The problem this site poses is one of mixed chemistry. The face to be covered is mostly exposed strand, with nonpolar and aromatic side chains, two glycines that offer almost no side chain to hold, and a few polar groups, among them a single positively charged arginine. A binder has to cover the greasy parts without leaving the polar ones unsatisfied. The target is the Pesticidal crystal protein Cry22Aa Ig-like domain-containing protein from an unclassified Bacteroidota, possibly one domain of it. The binder is a 77-residue minibinder built from three helices.

Target sequence: MKHCFNSFLGCLIVCLMISCNKTEDPSDTIQPFITMKGDNPVWIRVGEAYTEPGAHAWDVNELGDTISISNMLTIDNNVNTDIIGGYRVIYNVKDASGNEAKPVVRNVYVNIF

Starting binder sequence: SIEEYMEKIEKLLDKLMKKAEAEEADENSYSNMVDYYKDQRKMYEKLRSRAEKGEDLEDTRRRLKMILESLEIVEAQ

Backbone model:
């Protein structure tokens, strides 16, 4: 009687603790967001250098404060200033909870004029 | 001549836009040639309007030549 009762009680406590933490923390689902620095689009004359202006990445904590997560920002920059055309520079960020921002795009055009 | 430049630009934009649209369907997310050609077309249409009105014809001819040169370089790339 005592051994069966103790085993049942221990299992119940563990189940309750697991359930409470997973489903009732809405801050785990808040999307971060990205704000670009500088102009969009950018025009570059062929052969001239492209200096990536960068971006800021932001998250919202459980208190509702906006905090910087720019250290987690990734920038995909495949601009080739020797080849005339249009390029997309793509900004992504994923916060510590695994939430991904909507990707942001800078259009860069390389032309002879 | 202005008319010669305009004819060549229209043929190249039609050809290159079709190629870019087909390539975009094949998922090259880092290239934006469709929007590059759309912008070239907008600039061309303004210049065509100037040519039809007889406005600033020397400047219009020079700018049409620059658009044509850009498109010829892109085609050769």
């Amino acid at each position: 009687m005592k051994h069966c009762f103790n085993s049942f009680l221990g299992c119940l406590i563990v189940c309750l603790m697991i359930s409470c933490n997973k489903t009732e923390d809405p801050s785990d689902t808040i999307q971060p967001f990205i704000t670009m620095k500088g102009d969009n689009p950018v025009w570059i004359r062929v052969g001239e250098a492209y200096t990536e202006p960068g971006a800021h990445a932001w998250d919202v904590n459980e208190l509702g404060d906006t905090i910087s997560i720019s250290n987690m920002l990734t920038i995909d920059n495949n601009v080739n200033t020797d080849i005339i055309g249009g390029y997309r520079v793509i900004y992504n960020v994923k916060d510590a909870s695994g939430n991904e921002a909507k990707p942001v795009v800078r259009n860069v055009y390389v032309n002879i004029f | 001549s202005i008319e010669e430049y305009m004819e060549k630009i229209e043929k190249l934009l039609d050809k290159l836009m079709k190629k870019a649209e087909a390539e975009e369907a094949d998922e090259n997310s880092y290239s934006n040639m469709v929007d590059y050609y759309k912008d070239q077309r907008k600039m061309y249409e303004k210049l065509r309007s100037r040519a039809e009105k007889g406005e600033d014809l020397e400047d219009t001819r020079r700018r049409l030549k620059m658009i044509l040169e850009s498109l010829e370089i892109v085609e050769a790339q």

Every structure and every verdict on binding below is computed; none of it has been measured.

In the starting design, the loop between the binder's first two helices lies along target Arg88. Binder Ser29, Tyr30 and Ser31 all hydrogen-bond to that arginine through their backbones, binder Asn32 bonds to it and to target Gly86 and Asn107, and binder Glu24, on the first helix, forms a salt bridge with it. On the second helix, binder Met33, Asp35, Tyr36, Asp39, Gln40 and Met43 run across target Gly85, Tyr109, Trp43, Asn111 and Phe113. The third helix and the tail after it cover target Ile84, Ile112 and Phe113. This design is the first incumbent.

The first mutant carries four changes: Glu24 to Gln, Tyr36 to Leu, Asp39 to Thr and Glu69 to Met. Relative to the incumbent, the set is predicted to weaken the association with the target severely, so the incumbent stays. Before the changes, binder Glu24 pairs with target Arg88, binder Tyr36 packs on target Ile84, Gly85, Tyr109 and Asn111 and hydrogen-bonds to Asn111, binder Asp39 packs on target Trp43, and binder Glu69 only grazes target Ile112. Afterward the model offers no trustworthy arrangement, so there are no new contacts to read. Gln24 has no charge to offer the arginine, which may contribute, but the four changes cannot be separated.

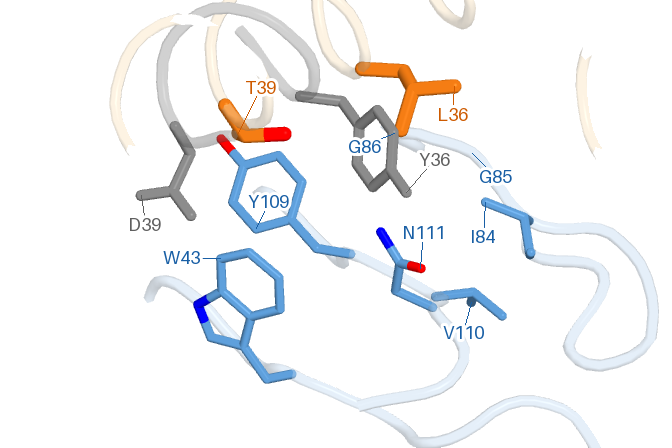
Close-up of Tyr36 to Leu and Asp39 to Thr beside target Trp43, Ile84, Gly85, Gly86, Tyr109, Val110 and Asn111, with the old side chains gray, the new ones orange and the target's residues blue. Only one of the repeated predictions is pictured each time, with dashes for its possible hydrogen bonds; the discussion ignores those that don't recur across predictions.

The next mutant has one change, Glu69 to Leu, on the third helix. Once it is considered, binding is expected to stay level with the incumbent, which is kept. Glu69 makes only a marginal contact with target Ile112, while Leu69 packs properly against it. A nonpolar side chain suits a nonpolar neighbor, yet the added contact brings no predicted gain.

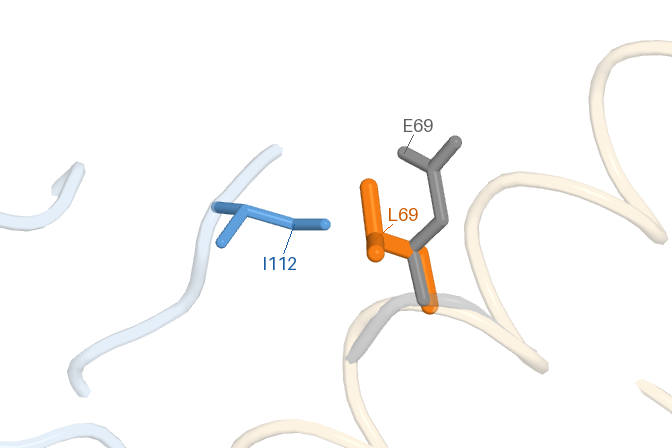
Close-up of Glu69 to Leu beside target Ile112.

Here Tyr36, in the second helix, becomes Ile: the change is Tyr36 to Ile, alone. Relative to the incumbent, this mutant probably binds much worse, and it is dropped. Tyr36 covers target Ile84, Gly85, Tyr109 and Asn111 and hydrogen-bonds to Asn111; with Ile36 the predicted complex is too uncertain to show what replaces those contacts. Isoleucine is nonpolar but has neither the ring nor the hydroxyl, and losing one or both is the likely cause.

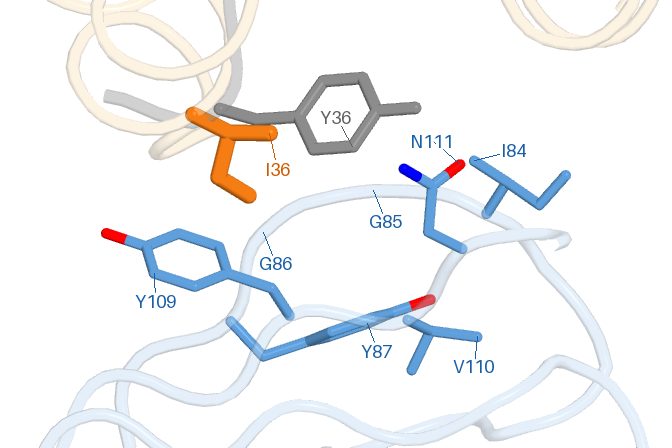
Close-up of Tyr36 to Ile, laid onto the earlier design's pose, beside target Ile84, Gly85, Gly86, Tyr87, Tyr109, Val110 and Asn111.

The binder is now altered by Ile67 to Val, on the third helix. Its predicted grip on the target is kept as it was, and the incumbent stands. Both side chains touch target Phe113 only lightly. They are also alike in character, differing by one carbon, so a level result is unsurprising.

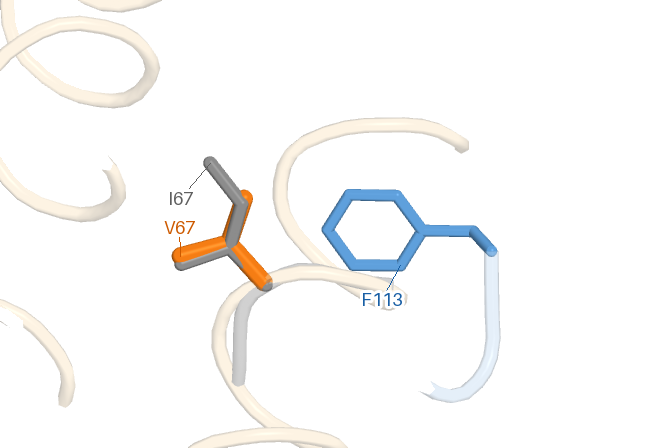
Close-up of Ile67 to Val beside target Phe113.

Another mutant combines Ser29 to Thr, Tyr30 to Lys, Gln40 to Ala and Ser70 to Thr. Its association with the target is predicted to be strongly disfavored relative to the incumbent, which remains. In the incumbent, binder Ser29 gives a backbone hydrogen bond to target Arg88. Binder Tyr30 does the same and also packs on target Asp76, Asn78 and Ile90. Binder Gln40 and Ser70 each hydrogen-bond to target Asn111, and Ser70 also packs on target Ile112. None of this can be followed into the mutant, whose pose is unreliable. Lys30 puts a positive charge near target Arg88, a plausible liability, though the blame cannot be assigned within the set.

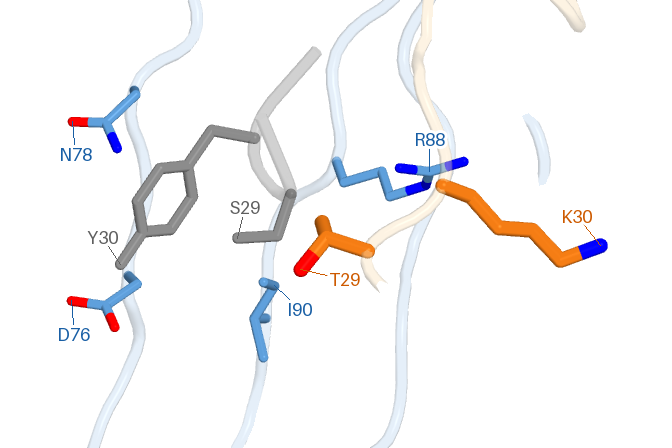
Close-up of Tyr30 to Lys and Ser29 to Thr, laid onto the earlier design's pose, beside target Asp76, Asn78, Arg88 and Ile90.

The following mutant brings together Asn32 to Trp, Met33 to His, Tyr36 to Ile and Glu69 to Val. Relative to the incumbent, these changes are predicted to weaken the association greatly, and they are not carried forward. Binder Asn32 is a hub: it shares a backbone-to-backbone hydrogen bond with target Gly86, bonds to target Arg88 and Asn107, and packs on Gly86 and Arg88. Binder Met33 packs on target Gly85, Tyr36 has the contacts already described, and Glu69 adds little. No dependable pose survives. Tyr36 to Ile is already predicted to be very damaging alone, so this result says little about the other three.

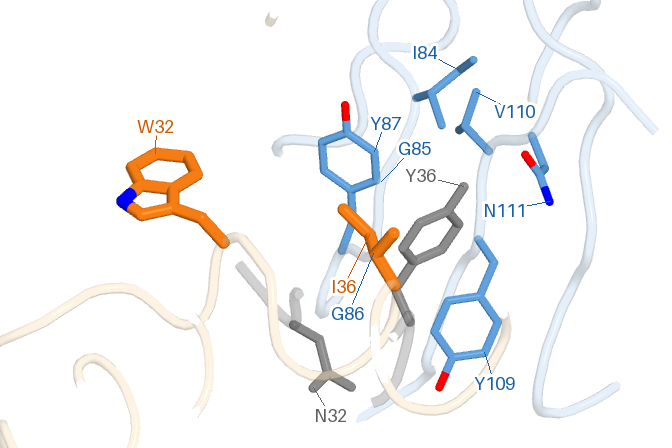
Close-up of Asn32 to Trp and Tyr36 to Ile, laid onto the earlier design's pose, beside target Ile84, Gly85, Gly86, Tyr87, Tyr109, Val110 and Asn111.

Position 36 is changed by itself again, this time Tyr36 to Thr. Once this mutant is considered, binding is expected to fall far below the incumbent, which holds its place. The tyrosine's packing on target Ile84, Gly85, Tyr109 and Asn111, and its bond to Asn111, have no readable successor. Threonine keeps a hydroxyl but is small and has no ring, which suggests that a hydroxyl alone cannot hold this position.

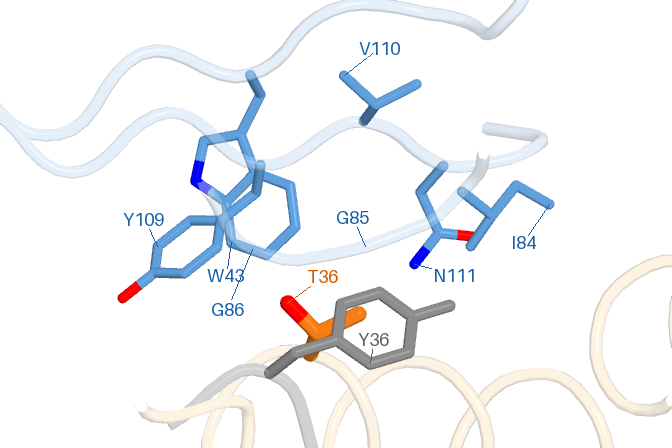
Close-up of Tyr36 to Thr beside target Trp43, Ile84, Gly85, Gly86, Tyr109, Val110 and Asn111.

Four changes come next: Ser29 to Ala, Asp35 to Gln, Gln40 to Ser and Met43 to Ala. Relative to the incumbent, this mutant probably binds much worse, and the incumbent stays. The side chains replaced are Ser29, whose backbone bonds to target Arg88; Asp35, which packs on target Tyr109; Gln40, which hydrogen-bonds to target Asn111; and Met43, which packs on target Phe113. The mutant's own contacts cannot be modelled with confidence. Ala43 is much smaller than methionine and would probably cover less of the phenylalanine, but no single change is isolated here.

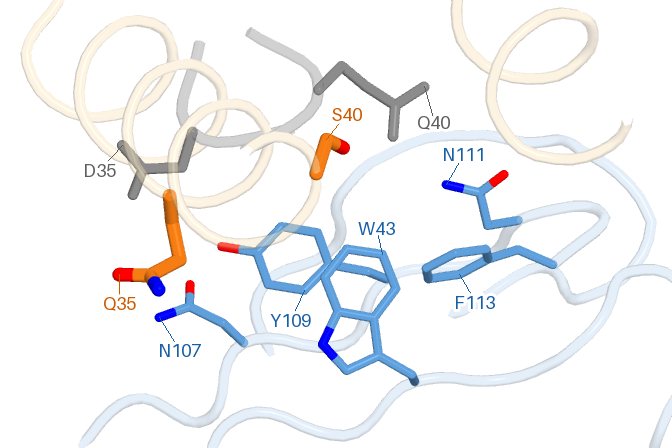
Close-up of Asp35 to Gln and Gln40 to Ser beside target Trp43, Asn107, Tyr109, Asn111 and Phe113.

The binder is altered by Gln40 to Trp alone. Its grip on the target is thereby loosened, by the prediction, and the change is set aside. This time the pose can be read. Gln40's hydrogen bond to target Asn111 gives way to packing by Trp40 on target Trp43 and Asn111. Nearby, binder Asp35 gains a backbone hydrogen bond to target Tyr109, but binder Tyr36 loses its packing on target Ile84 and Asn111 and its bond to Asn111. The likely reading is that the bulky tryptophan gains its own contacts at the expense of Tyr36.

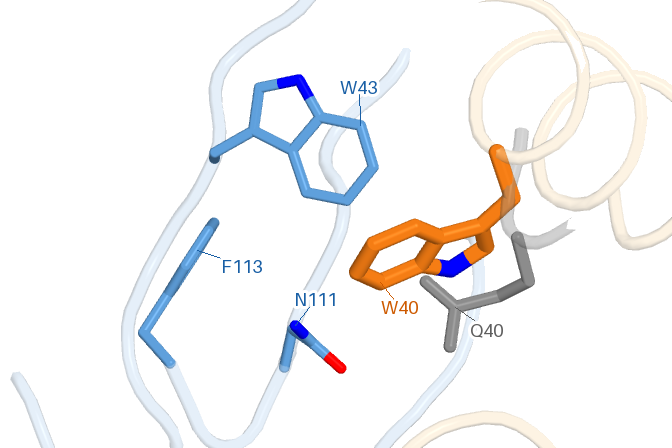
Close-up of Gln40 to Trp beside target Trp43, Asn111 and Phe113.

A further mutant joins Tyr30 to Ser, Gln40 to Phe, Ser70 to Ile and Val74 to Met. The association is predicted to be heavily disfavored relative to the incumbent, which is retained. At stake are Tyr30's packing on target Asp76, Asn78 and Ile90, the hydrogen bonds of Gln40 and Ser70 to target Asn111, and Val74's packing on target Ile84. The prediction settles on no clear replacement for any of them. Phe40 and Ile70 cannot make side-chain hydrogen bonds to the asparagine, which may matter, but the effects remain entangled.

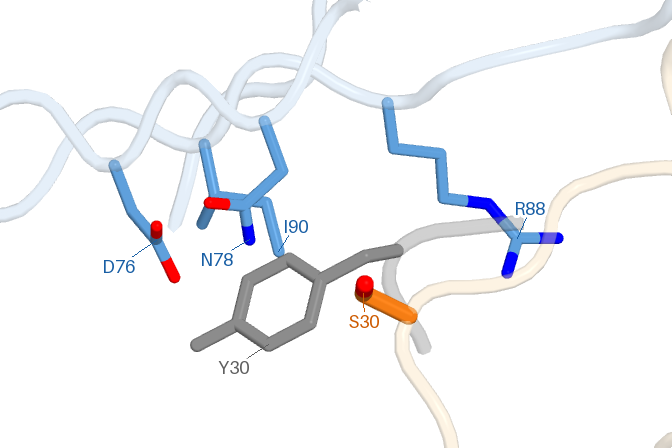
Close-up of Tyr30 to Ser beside target Asp76, Asn78, Arg88 and Ile90.

Now position 36 takes an acid: Tyr36 to Glu, with nothing else altered. Relative to the incumbent, the change is predicted to weaken the association drastically, so it goes no further. The tyrosine's contacts with target Ile84, Gly85, Tyr109 and Asn111 are replaced by nothing that can be read reliably. A negative charge is probably poorly suited to a spot where the incumbent lays an aromatic ring.

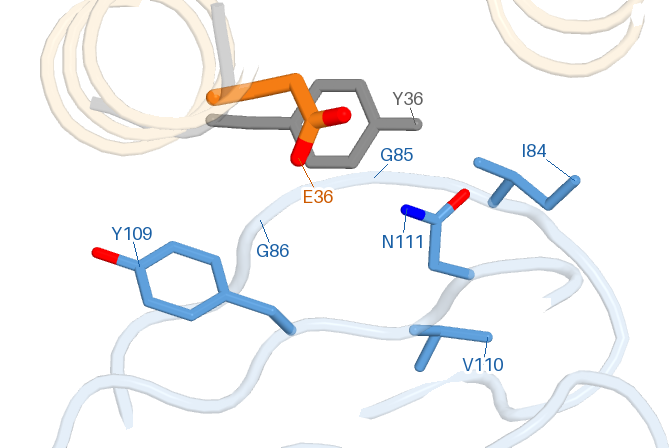
Close-up of Tyr36 to Glu, laid onto the earlier design's pose, beside target Ile84, Gly85, Gly86, Tyr109, Val110 and Asn111.

The set Tyr30 to Glu, Gln40 to Ala, Glu69 to Met and Gln77 to Arg follows. With it, binding is expected to decrease greatly relative to the incumbent, which is kept. Tyr30 and Gln40 have the roles given above, Glu69 is marginal, and binder Gln77 uses its side chain to hydrogen-bond to the backbone of target Ile84. The mutant gives no dependable pose. Ala40 cannot replace glutamine's side-chain bond, one possible factor among four.

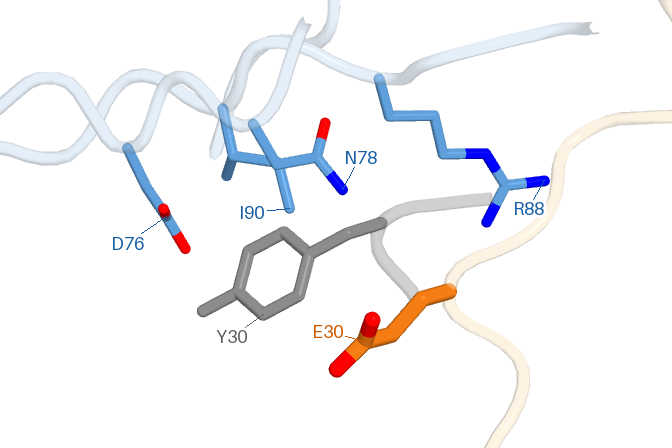
Close-up of Tyr30 to Glu beside target Asp76, Asn78, Arg88 and Ile90.

The next change is Tyr36 to Phe, by itself. Relative to the incumbent, this mutant probably binds much better, and it becomes the new incumbent. Phe36 gives up the hydrogen bond to target Asn111 but still packs on target Ile84, Gly85, Tyr109 and Asn111, and adds target Gly86. The ring stays and only the hydroxyl goes, so the inference is that this mostly nonpolar spot rewards the ring and gains little from the polar group.

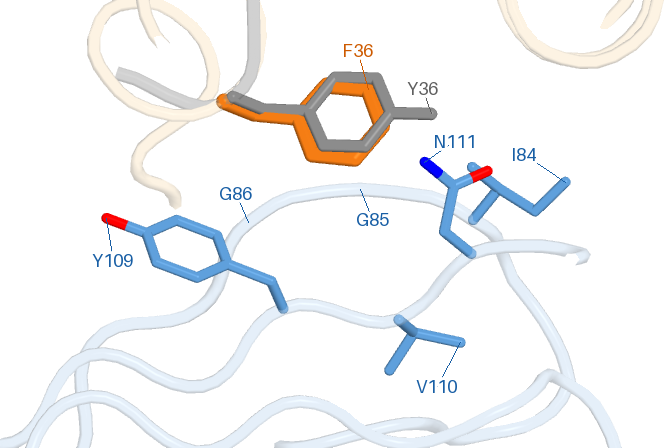
Close-up of Tyr36 to Phe beside target Ile84, Gly85, Gly86, Tyr109, Val110 and Asn111.

On this new background, a mutant combines Tyr30 to Phe, Phe36 to Leu, Ser70 to Lys and Ile73 to Lys. Its predicted grip on the target is thereby loosened severely, and the Phe36 design remains the incumbent. The changes touch Tyr30's packing beside target Ile90, Phe36's broad coverage, Ser70's contacts with target Asn111 and Ile112, and Ile73's packing on target Ile84. No credible pose shows what follows. Lys73 would set a charge where a nonpolar side chain meets an isoleucine, a likely but unisolated cost.

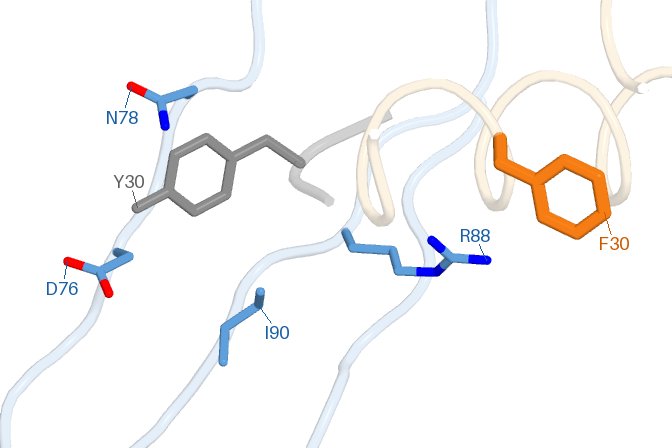
Close-up of Tyr30 to Phe, laid onto the earlier design's pose, beside target Asp76, Asn78, Arg88 and Ile90.

Ser29 to Trp, Asp35 to Phe, Gln40 to His and Ser70 to Leu are made together. The association is predicted to be strongly disfavored relative to the incumbent, which stays. In the Phe36 design three of these positions are only lightly engaged: Ser29 near target Arg88 and Ile90, Asp35 near target Tyr109, and Gln40 near target Asn111 and Phe113. Ser70 still hydrogen-bonds to Asn111 and packs on target Ile112. The new pose is too uncertain to interpret. Three of the newcomers are large and nonpolar, and crowding is possible, but the contacts do not establish it.

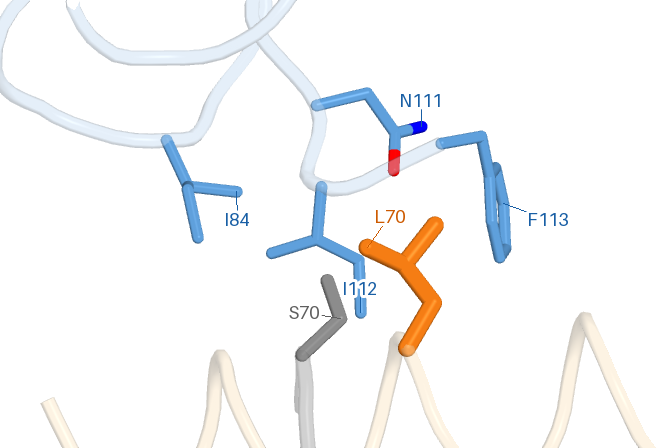
Close-up of Ser70 to Leu beside target Ile84, Asn111, Ile112 and Phe113.

Glu69 to Leu returns as a single change, now alongside Phe36. Relative to the incumbent, it is predicted not to alter the association with the target, and it is not adopted. As before, a grazing contact with target Ile112 becomes real packing, and again the better match in polarity does not show up as stronger predicted binding.

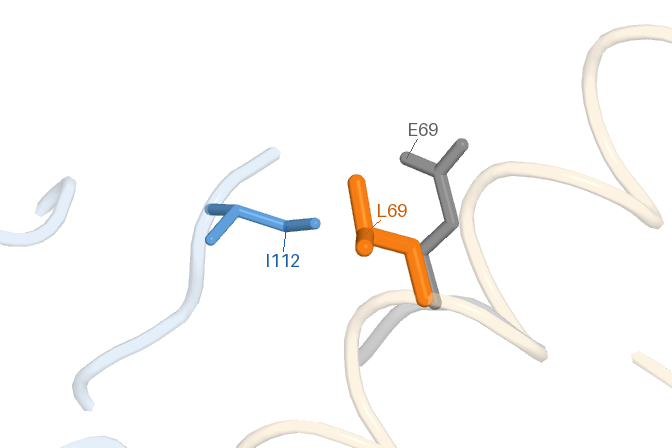
Close-up of Glu69 to Leu beside target Ile112.

The same leucine now comes with company: Ser29 to Lys, Asp35 to Gly, Glu69 to Leu and Val74 to Thr. Once this mutant is considered, binding is expected to increase relative to the incumbent, and all four changes are carried forward. Lys29 packs on target Ile90, where Ser29 made only slight contact; Gly35 stays as loosely placed near target Tyr109 as Asp35 was; Leu69 packs on target Ile112; and Thr74 keeps valine's packing on target Ile84. Elsewhere, binder Asp39 trades packing on target Trp43 for a hydrogen bond to it and packs on Tyr109, Gln40 regains its hydrogen bond to target Asn111, and Gln77 loses packing on target Ile83. Leu69 alone is predicted to be neutral on this background, so the gain probably needs the other changes, but which of them matters is unresolved.

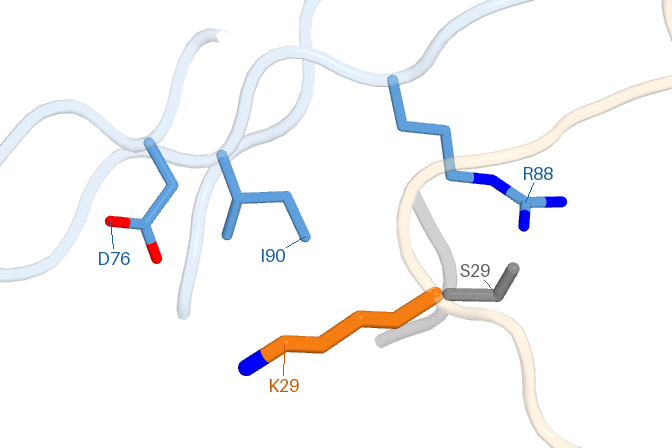
Close-up of Ser29 to Lys beside target Asp76, Arg88 and Ile90.

From this updated incumbent, a mutant takes Tyr30 to Arg, Gly35 to Leu, Phe36 to Trp and Leu69 to Ala. Relative to the incumbent, it probably binds much worse, and it is discarded. Tyr30's packing and backbone bond, Phe36's coverage of target Ile84, Gly85, Gly86, Tyr109 and Asn111, and Leu69's packing on target Ile112 are all put at risk, and no reliable pose emerges. Trp36 is aromatic but larger than phenylalanine, so it may not fit the same space; the combination leaves that open.

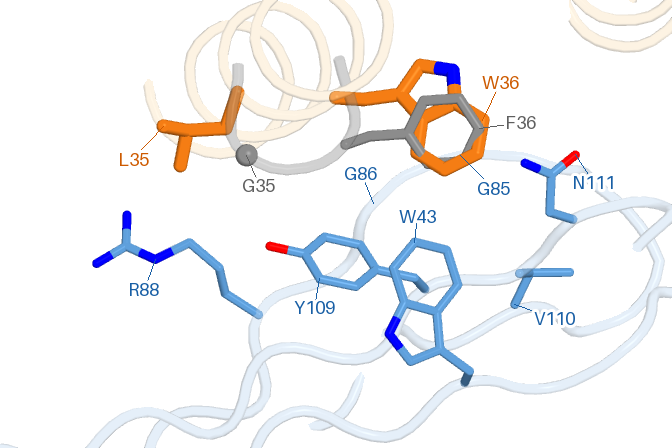
Close-up of Phe36 to Trp and Gly35 to Leu beside target Trp43, Gly85, Gly86, Arg88, Tyr109, Val110 and Asn111.

Another mutant carries Glu24 to Asp, Tyr30 to Trp, Ser31 to Lys and Gly35 to Glu. Its predicted grip on the target is thereby loosened, and the incumbent stands. Asp24 keeps the salt bridge with target Arg88. Trp30 keeps the backbone bond to Arg88 but packs on target Asn78 and Tyr87, giving up target Asp76 and Ile90. Lys31 keeps its backbone bond to Arg88 and adds packing on Tyr87, and Glu35 still makes only slight contact with target Tyr109. Around them, Lys29 swaps its packing on Ile90 for a backbone bond to Arg88, Asn32 loses packing on target Gly86, and Asp39 loses its bond to target Trp43. The larger Trp30 may be what shifts the loop, though the set does not prove it.

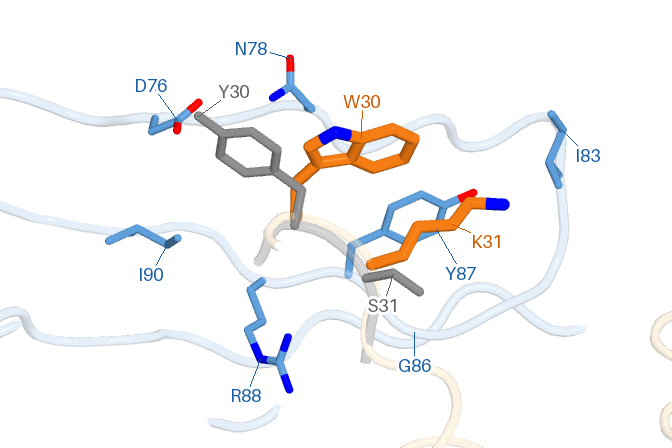
Close-up of Tyr30 to Trp and Ser31 to Lys beside target Asp76, Asn78, Ile83, Gly86, Tyr87, Arg88 and Ile90.

The best design overall is therefore the one with Lys29, Gly35, Phe36, Leu69 and Thr74, predicted to bind much better than the starting binder.

Best binder sequence: SIEEYMEKIEKLLDKLMKKAEAEEADENKYSNMVGFYKDQRKMYEKLRSRAEKGEDLEDTRRRLKMILLSLEITEAQ

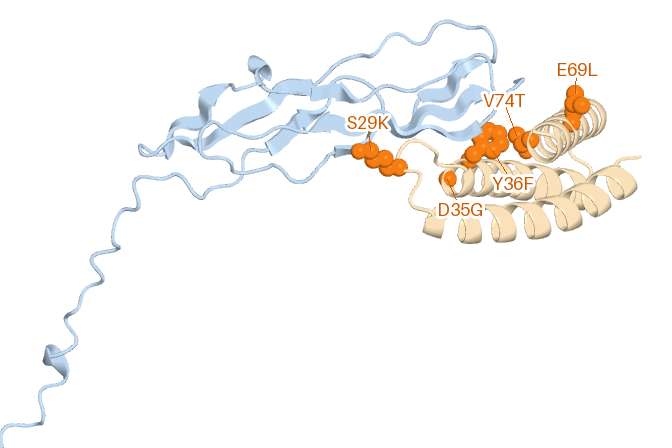
The whole complex, target pale blue and binder pale orange, with the side chains that differ from the starting design shown as orange spheres.

What this target wants, as far as the predictions go, is first of all a phenylalanine at binder position 36, against target Ile84, Gly85, Gly86, Tyr109 and Asn111. This is the best-supported lesson: tyrosine is predicted to be much weaker there, and isoleucine, threonine and glutamate, each tried alone, weaker still. Leucine and tryptophan appear only in failed combinations, so they are unpromising rather than excluded.

Around target Arg88, the predictions favor keeping an acid at position 24, the backbone bonds of residues 30 and 31, and Asn32 with its several polar contacts. Tyr30 is best left alone, since every mutant that replaces it fares worse, though never with that change by itself. Lys29 belongs to the best design, but its own contribution is unproven.

Next to target Asn111, a polar side chain of moderate size at position 40 looks right; tryptophan there, tested alone, is predicted to cost binding. Ser70 serves the same asparagine, and all its replacements sit in failed sets. Toward target Ile84, Ile112 and Phe113, the design relies on nonpolar cover from Met43, Met66, Ile67, Leu69 and Ile73, with Thr74 also tolerated. Valine at 67 and leucine at 69 are each neutral alone, so this edge offers freedom more than easy gains. What the predictions advise against is removing the ring at 36, crowding position 40, and changing several of the central contacts at once.